# Designing a minibinder against PilT

The target is the type IV pili twitching motility protein PilT from a Marinimicrobia bacterium, and the sequence here may be a single domain of it.

Target sequence: MEINKLLAYALESGASDLHLSSGSIPMVRINGIMKPLNMSSTTDKDMDSILPQVMSDEQIAKFRDRKEIDFSARLDGKGRFRVNFFQQIRGLAAVFRAIPEIPKRV

The site is a surface of strands and neighbouring loops, where hydrophobic side chains lie among polar and charged ones. The binder has 78 residues, forming three helices and their loops.

Starting binder: GPPFSKAEREADDREYGAELLEALRDFVRKAKPSVREELRRQLRALDEAGKFNVPGNMPAQFDTFMDFLREIERLNAQ

Predicted complex (target, then binder):
């Protein structure tokens, strides 16, 4: 699963959120409406593959120890996201929320 | 990037939960009439149990959303 492609698609579709959870179809929220993506349900393997795509080794170690992590990340040329990963009983889950662009300092 | 402040995270978590709850109310309103009151009762119970106000864990709130959406679909198909 290529997370940067999903985030770019979500932004291009006008989504404010992308939701991933093991065993569930990926969901986006567009203008307050939750919509499924046209994809198979996310697997545990898909969720594990995303960690190194969005986290440093240090962040992965913190996540594995704490079972959760909450941070901001930038998709080059697209914007910033709040990222919350959690290890739950059914597996890994994540929410990506678009952050309004930070004003340029003057 | 820099972390969000605790207050910012808590506010964003509450907003996220409220948005999920409102989305489910919309799904319930669109369900067939025979199951709407039962679905409203079940959704109220989840809300009162704090399932859409879980500080620091947006994914838990999303899992609750998906579980209830599946229940709406199941009852609506009967």
């Amino acid at each position: 699963m290529e997370i940067n492609k999903l985030l770019a698609y979500a932004l291009e579709s006008g989504a404010s959120d992308l939701h991933l959870s093991s065993g569930s179809i990926p969901m986006v929220r567009i203008n307050g409406i939750m919509k499924p993506l046209n994809m198979s349900s996310t697997t545990d393997k898909d969720m594990d593959s995303i960690l190194p795509q969005v986290m440093s080794d240090e962040q992965i170690a913190k996540f594995r120890d704490r079972k959760e992590i909450d941070f901001s990340a930038r998709l080059d040329g697209k914007g910033r996201f709040r990222v919350n990963f959690f290890q739950q009983i059914r597996g890994l889950a994540a929410v990506f929320r678009a952050i309004p662009e930070i004003p340029k300092r003057v | 990037g820099p972390p969000f402040s605790k207050a910012e995270r808590e506010a964003d978590d509450r907003e996220y939960g409220a948005e999920l709850l409102e989305a489910l109310r919309d799904f319930v309103r669109k369900a067939k009439p025979s199951v709407r009151e039962e679905l409203r009762r079940q959704l109220r119970a989840l809300d009162e149990a704090g399932k859409f106000n879980v500080p620091g864990n947006m994914p838990a709130q999303f899992d609750t959303f998906m579980d209830f959406l599946r229940e709406i679909e199941r009852l609506n198909a009967q």

Every structure and binding outcome here is computed, and none comes from an experiment. Each mutant is made from the best design so far, called the incumbent, and compared with it. Substitutions are always in the binder.

## Helix 3 and the target's arginines

Does Arg70 to Asn leave binding unchanged?

Prediction: No, binding goes down. In helix 3, the binder's Arg70 hydrogen-bonds to the target's Ser24, although it also lies near the like charge of the target's Arg90. The mutant cannot be placed reliably on the target. Asn removes the repulsion but is much shorter, so reach may matter more than the awkward charge. The starting design remains the incumbent.

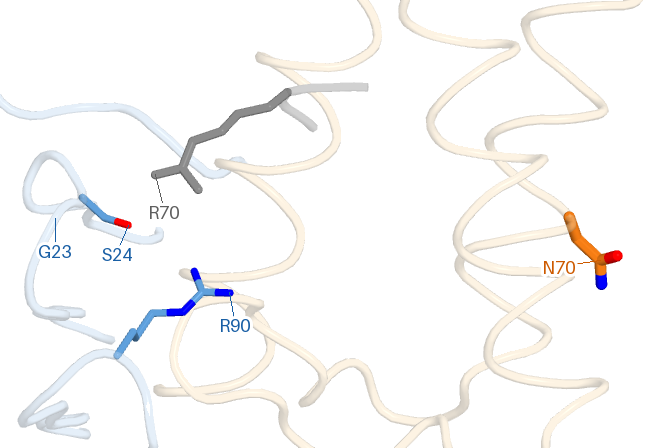
Arg70 to Asn, laid onto the incumbent's pose near the target's Ser24 and Arg90, with the old side chain gray, the new one orange and target residues blue. Here and below, any dashes link polar atoms that lie close in one sampled model; the text follows the consensus of the predictions, so the two can differ.

Would Asp12 to Tyr, together with Ala60 to Ile, hurt how this binder sticks?

Prediction: Yes, it should hurt. Asp12, in helix 1, forms salt bridges with the target's Arg82 and Arg97, while Ala60, in helix 3, only grazes the target's Gln88. No dependable binding position emerges. Losing an acid between arginines is a plausible cause, but the bulkier Ile could also contribute. Neither substitution is kept.

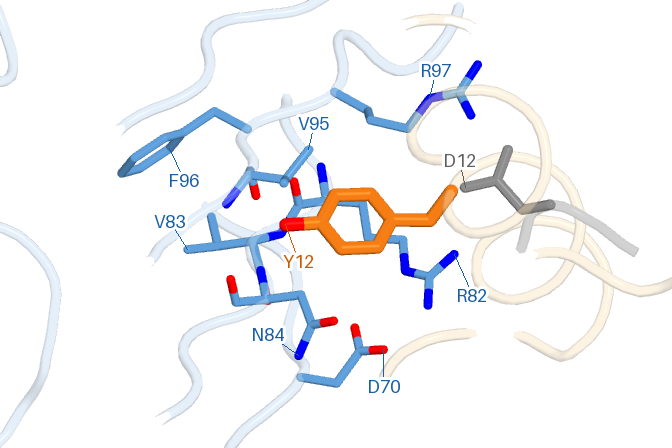
Asp12 to Tyr, overlaid on the incumbent's pose, with the target's Asp70, Arg82 and Arg97.

Is it true that Phe4 to Lys with Asp13 to Leu would leave binding unaffected?

Prediction: No, binding would drop. Phe4, in the opening loop, rests against the target's Arg82 and Ile99, and Asp13 of helix 1 forms a salt bridge with that same arginine. The mutant's placement is uncertain. Adding a positive charge and removing a negative one could each make Arg82 a less welcoming neighbour. The incumbent stays.

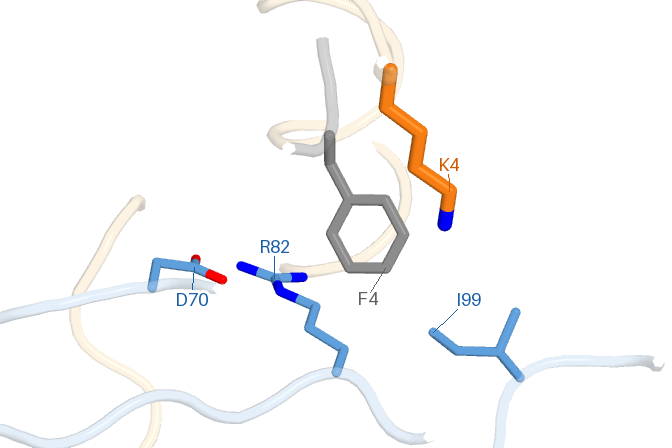
Phe4 to Lys, overlaid on the incumbent's pose, with the target's Asp70, Arg82 and Ile99.

## The start of helix 3

How does Met58 to Leu compare with the incumbent?

Prediction: It probably underperforms. Met58 lies across the target's Arg82, Asn84, Val95 and Arg97, and its backbone hydrogen-bonds to Asn84. With Leu, the complex has no trustworthy arrangement. Both side chains are hydrophobic, which suggests that the slender, flexible shape of Met is what suits this spot. Met58 stays.

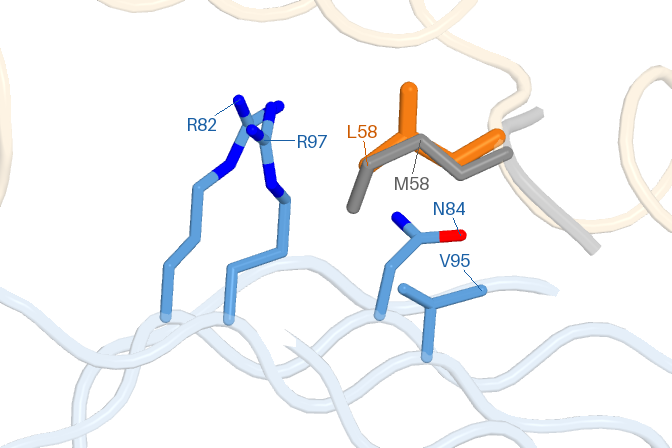
Met58 to Leu, with the target's Arg82, Asn84, Val95 and Arg97.

Does the Ala60 to His mutant bind less or more avidly than the incumbent?

Prediction: Less avidly. Ala60 makes only glancing contact with the target's Gln88, yet with His there the binder finds no clear position. The old contact explains little. Since the earlier mutant carrying Ile60 also falls behind, there may be limited room here. Ala60 is retained.

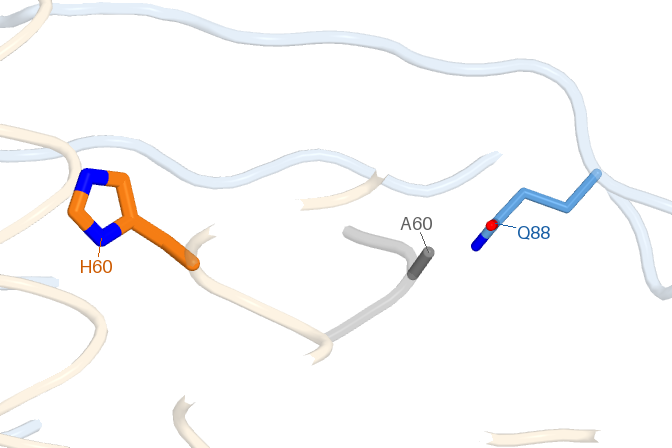
Ala60 to His, overlaid on the incumbent's pose beside the target's Gln88.

Do Glu15 to Asp and Pro59 to Phe together leave binding unchanged?

Prediction: No, binding goes down. Glu15, in helix 1, merely brushes the target's Arg97, whereas Pro59 nestles against the target's Asn84, Phe86, Ala93 and Val95. The mutant has no reliable fit. Proline is compact and suits the beginning of a helix, so Phe might crowd this patch, though the shortened acid cannot be excluded as a cause. Both substitutions are dropped.

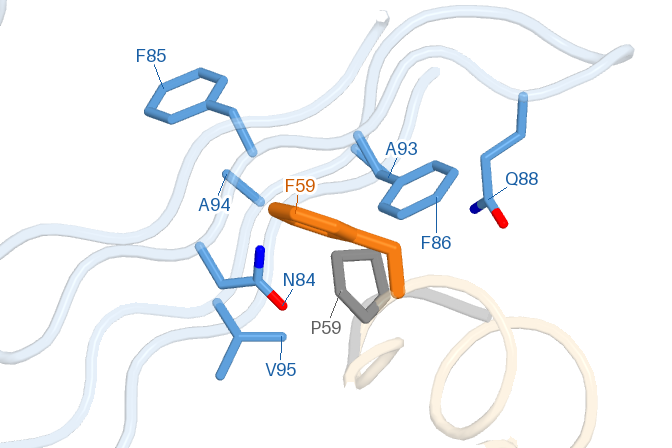
Pro59 to Phe, overlaid on the incumbent's pose, with the target's Asn84, Phe86, Ala93 and Val95.

## Helix 2, the opening loop and helix 3

Would Gln42 to Lys with Asn76 to Gln hurt how the binder sticks?

Prediction: No, it should help a great deal. Neither position 42, in helix 2, nor position 76, in helix 3, touches the target steadily before or after. Elsewhere, the binder's Arg9 gains a salt bridge with the target's Asp70, and the binder's Met66 leaves the target's Met27.

The effect is presumably indirect. Gln favors helices more than Asn does, and Lys alters the surface charge, but the contacts do not establish a cause or single out either substitution. This mutant becomes the incumbent.

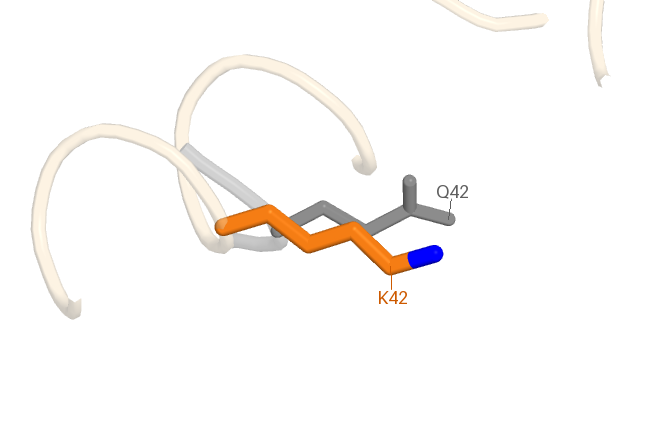
Gln42 to Lys, with no target residue close enough to be drawn.

Is it true that Phe4 to Ile would leave binding unaffected?

Prediction: No, binding would rise. In the incumbent, Phe4 lies against the target's Ser72, Arg82 and Ile99, and Ile keeps the same partners. Farther away, the binder's Leu69 loses contact with the target's Met27. A smaller hydrophobic side chain may fit more comfortably, without the charge that Lys brings, although the contacts alone do not show why. Ile4 is carried forward.

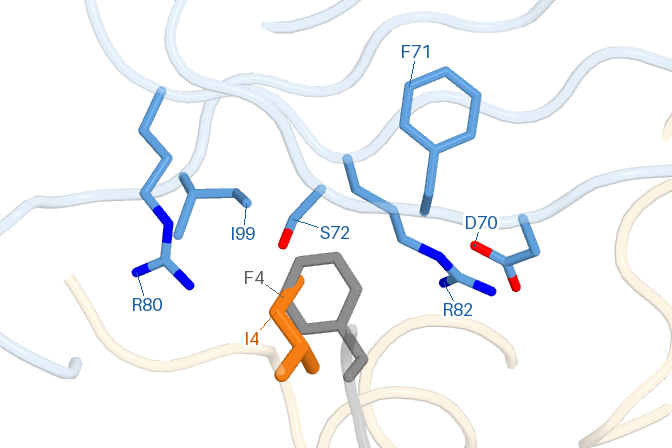
Phe4 to Ile, with the target's Ser72, Arg82 and Ile99.

How does Asp63 to Asn fare against the incumbent?

Prediction: It probably outperforms it. In the starting design, Asp63 of helix 3 forms a salt bridge with the target's Arg90, but in the incumbent it only skims the target's Gln88. Asn lightly touches both Phe86 and Gln88 of the target.

Elsewhere, the binder's Asp26, Phe65 and Leu69 gain packing against the target's Ile33, His19 and Met27, respectively. Neutralizing an acid that no longer has a charged partner may let the helices settle closer. Asn63 joins the incumbent.

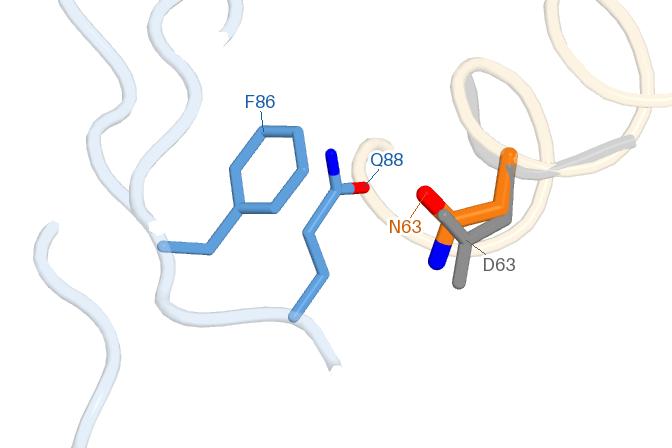
Asp63 to Asn, with the target's Phe86 and Gln88.

## Helices 1 and 3 over the target's strands

Does a mutant with Ala23 to Glu and Pro59 to Trp bind less or more avidly?

Prediction: Far less avidly. Ala23, in helix 1, sits against the target's Met34, and Pro59 now meets the target's Asn84 and Phe86. No convincing complex emerges. Both substitutions enlarge a small residue at a packed surface, and Glu adds charge beside a hydrophobic partner, so either could be responsible. Neither is kept.

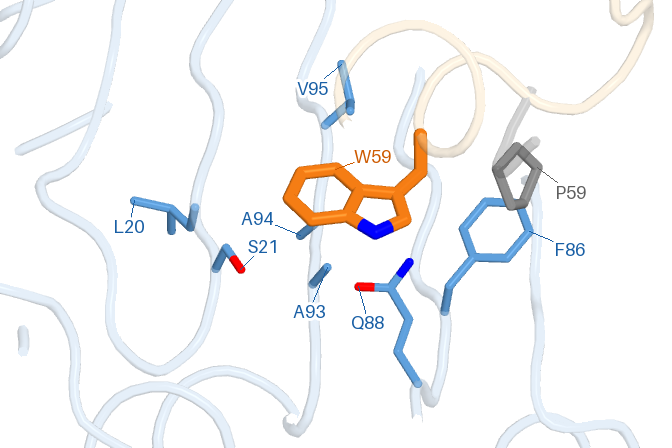
Pro59 to Trp, with the target's Phe86, Gln88, Ala93 and Val95.

Does Ala23 to Gln, on its own, leave binding unchanged?

Prediction: No, binding goes down sharply. Where Ala touches the target's Met34, Gln packs against both Ile33 and Met34 and hydrogen-bonds to the Met34 backbone. The binder shifts, however. Its Asp12, Glu15 and Leu20 pick up contacts with the target's Arg97, Arg29 and Met34, respectively, while its Glu19 loses packing on Arg29 and a salt bridge with Arg97.

As with Glu23, the longer side chain may keep helix 1 from seating well. New contacts need not mean a better fit, and Ala23 stays.

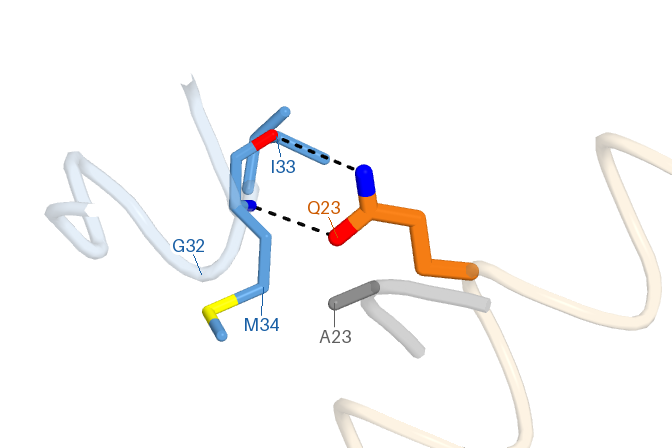
Ala23 to Gln, with the target's Gly32, Ile33 and Met34.

Would Tyr16 to Leu hurt how the binder sticks?

Prediction: Yes, it should hurt badly. Tyr16, in helix 1, hydrogen-bonds to the target's His19 and lies against its His19, Val95 and Arg97. The Leu mutant cannot be positioned with confidence. Leu offers neither a broad ring nor a hydroxyl, and this partly polar patch probably benefits from both. Tyr16 remains.

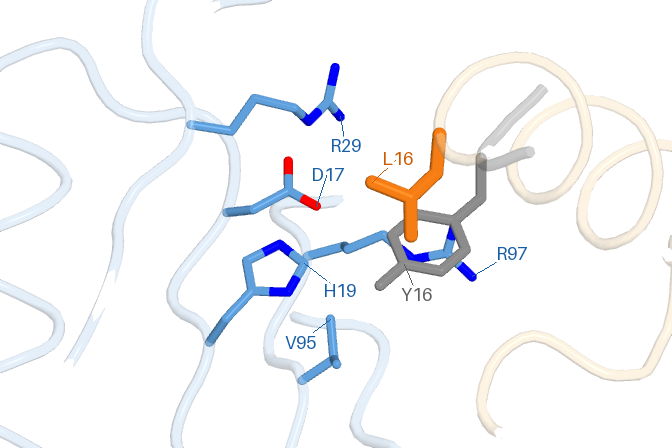
Tyr16 to Leu, with the target's His19, Val95 and Arg97.

Is it true that Phe62 to Ser would leave binding unaffected?

Prediction: No, binding would drop steeply. From helix 3, Phe62 reaches in among the target's His19, Phe86, Ala93 and Val95. With Ser, the binder's position is poorly defined. A small polar side chain would be expected to leave this largely hydrophobic patch unfilled. Phe62 is retained.

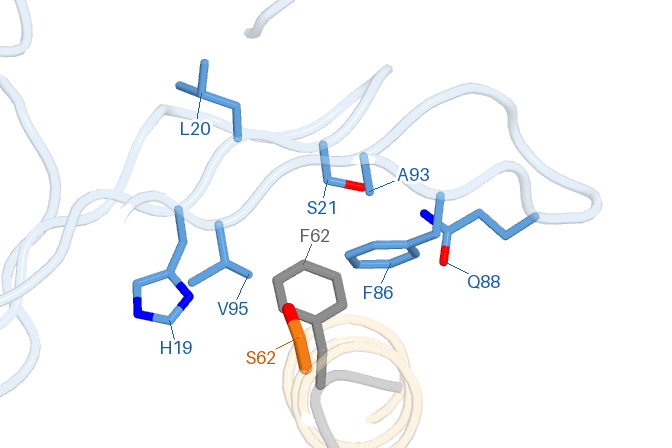
Phe62 to Ser, with the target's His19, Phe86, Ala93 and Val95.

## Around the target's Arg82, His19 and Arg29

How does Arg9 to Glu compare with the incumbent?

Prediction: It probably underperforms by a wide margin. The binder's Arg9, in helix 1, packs against the target's Arg82, and the Glu mutant has no dependable placement. An acid might seem a natural partner for Arg82, but the target's Asp70 is also nearby and could repel it. Arg9 stays.

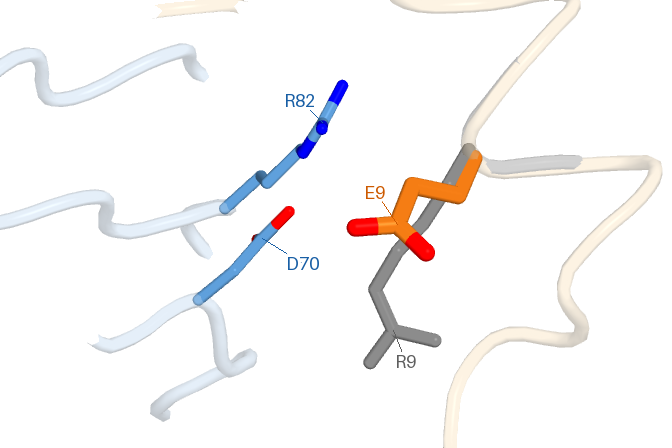
Arg9 to Glu, overlaid on the incumbent's pose, with the target's Asp70 and Arg82.

Does the mutant combining Met58 to Phe and Phe62 to Ser bind less or more avidly?

Prediction: Much less avidly. Met58 covers the target's Arg82, Asn84 and Val95, next to the patch that Phe62 fills. Again, no reliable complex emerges. Ser62 alone brings a large predicted loss, so all this shows about Phe58 is that a ring there does not rescue it. The incumbent stands.

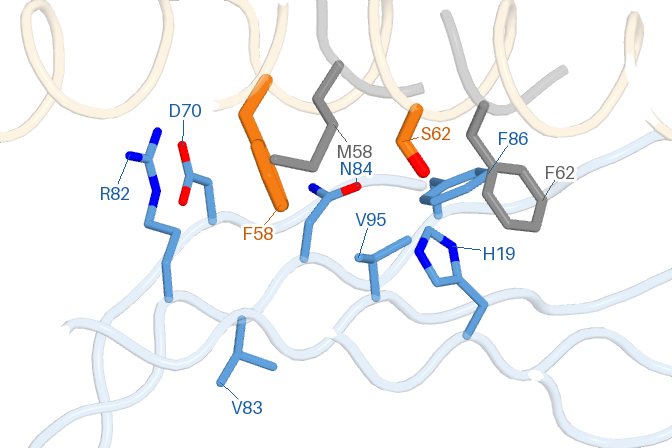
Met58 to Phe and Phe62 to Ser, with the target's His19, Arg82, Asn84, Phe86 and Val95.

Does Phe65 to Met leave binding unchanged?

Prediction: Yes, it is about the same. Phe65, in helix 3, touches the target's His19 and Met34. Met keeps only the His19 contact, and the binder's Tyr16 loses its hydrogen bond to that histidine. Another sizeable hydrophobic side chain appears to serve here, and the lost hydrogen bond hints that Tyr16 matters mostly for its ring. With no gain, Phe65 stays.

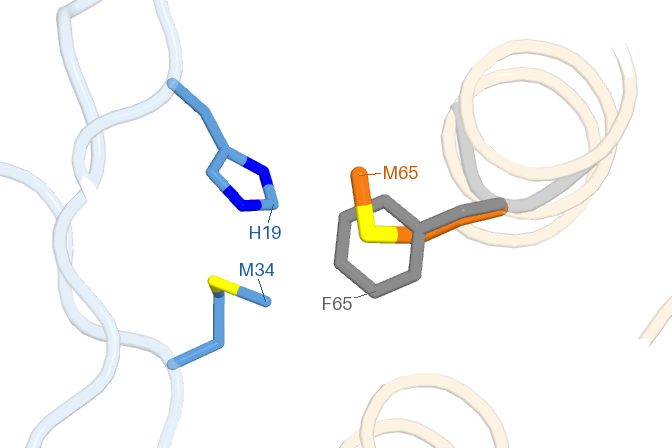
Phe65 to Met, with the target's His19 and Met34.

Would Arg9 to Leu hurt how the binder sticks?

Prediction: Yes, it should hurt considerably. Leu still packs against the target's Arg82, and the only contact lost is between the binder's Asp26 and the target's Ile33. That hardly accounts for the size of the effect. Since both Glu and Leu fare poorly, Arg's length or its positive charge near the target's Asp70 may be what counts. Leu9 is not kept.

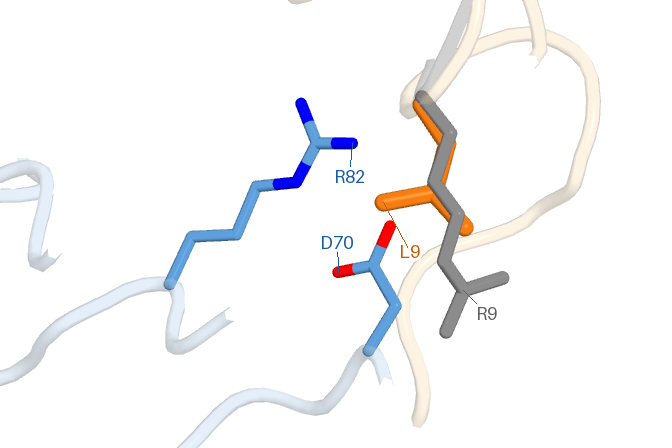
Arg9 to Leu, with the target's Asp70 and Arg82.

Is it true that Asp12 to Glu with Glu19 to Gln would leave binding unaffected?

Prediction: No, binding would drop a long way. At position 12, Glu keeps the salt bridge with the target's Arg82 but loses contact with its Arg97. The binder's Glu19, also in helix 1, forms salt bridges with the target's Arg29 and Arg97 despite lying near its Asp17. Gln escapes that repulsion but retains only packing and a hydrogen bond with Arg29.

The binder's Asp13 picks up a salt bridge with Arg97, while its Asp26, Met58 and Phe65 lose packing on the target's Ile33, Arg82 and His19, respectively. The charge network probably depends on precise placement, though the two substitutions cannot be judged separately. Neither is kept.

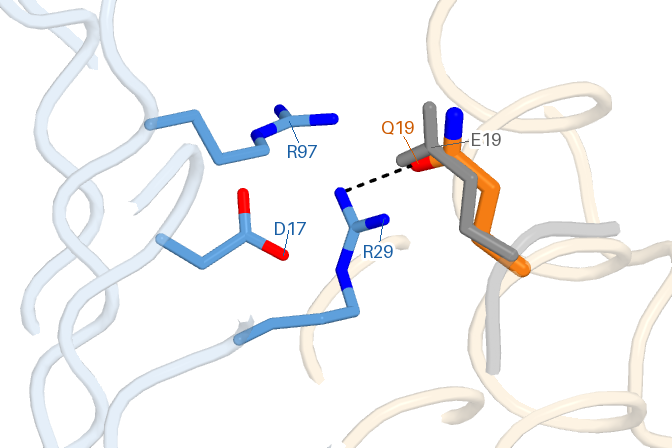
Glu19 to Gln, with the target's Asp17, Arg29 and Arg97.

## The whole interface

The best design overall carries Phe4 to Ile, Gln42 to Lys, Asp63 to Asn and Asn76 to Gln. It is predicted to bind far better than the starting design, and its interface is modelled with confidence.

Final binder: GPPISKAEREADDREYGAELLEALRDFVRKAKPSVREELRRKLRALDEAGKFNVPGNMPAQFNTFMDFLREIERLQAQ

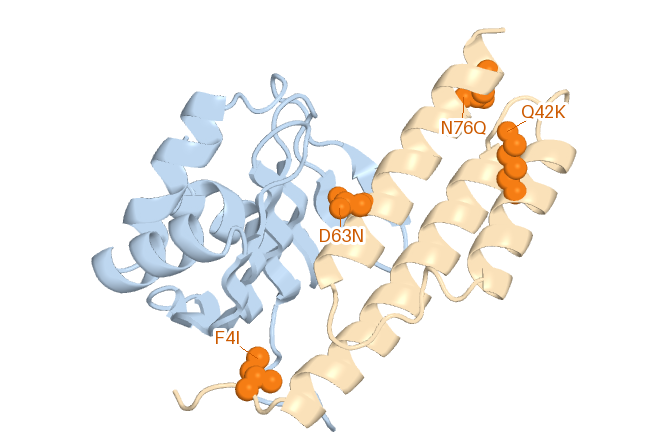
The final complex, with the target pale blue, the binder pale orange and the side chains that differ from the start as orange spheres.

The predictions favor a binder that covers the target's His19, Phe86, Ala93 and Val95 with rings at positions 16 and 62, and places a flexible Met58 over the target's Asn84 and Val95. Around this core, they favor a compact Pro59, small residues at 23 and 60, and a sizeable hydrophobic side chain, Phe or Met, at 65. The binder's Phe27 and Leu69 also cover the target's Met27, though neither is varied.

At the charged edge, they favor keeping the binder's Asp12, Asp13 and Glu19 facing the target's Arg82, Arg97 and Arg29, with the caveat that these acids are changed only in double mutants. The binder's Arg9 and Arg70 are preferred to the replacements tried, even though each lies beside a target arginine. Ile suits position 4, neutral Asn suits 63, and Lys42 with Gln76 is favored as a pair away from the interface.

The predictions weigh against enlarging the small residues, stripping the central rings, branching the side chain at 58, or altering a charge on the strength of its nearest neighbour alone.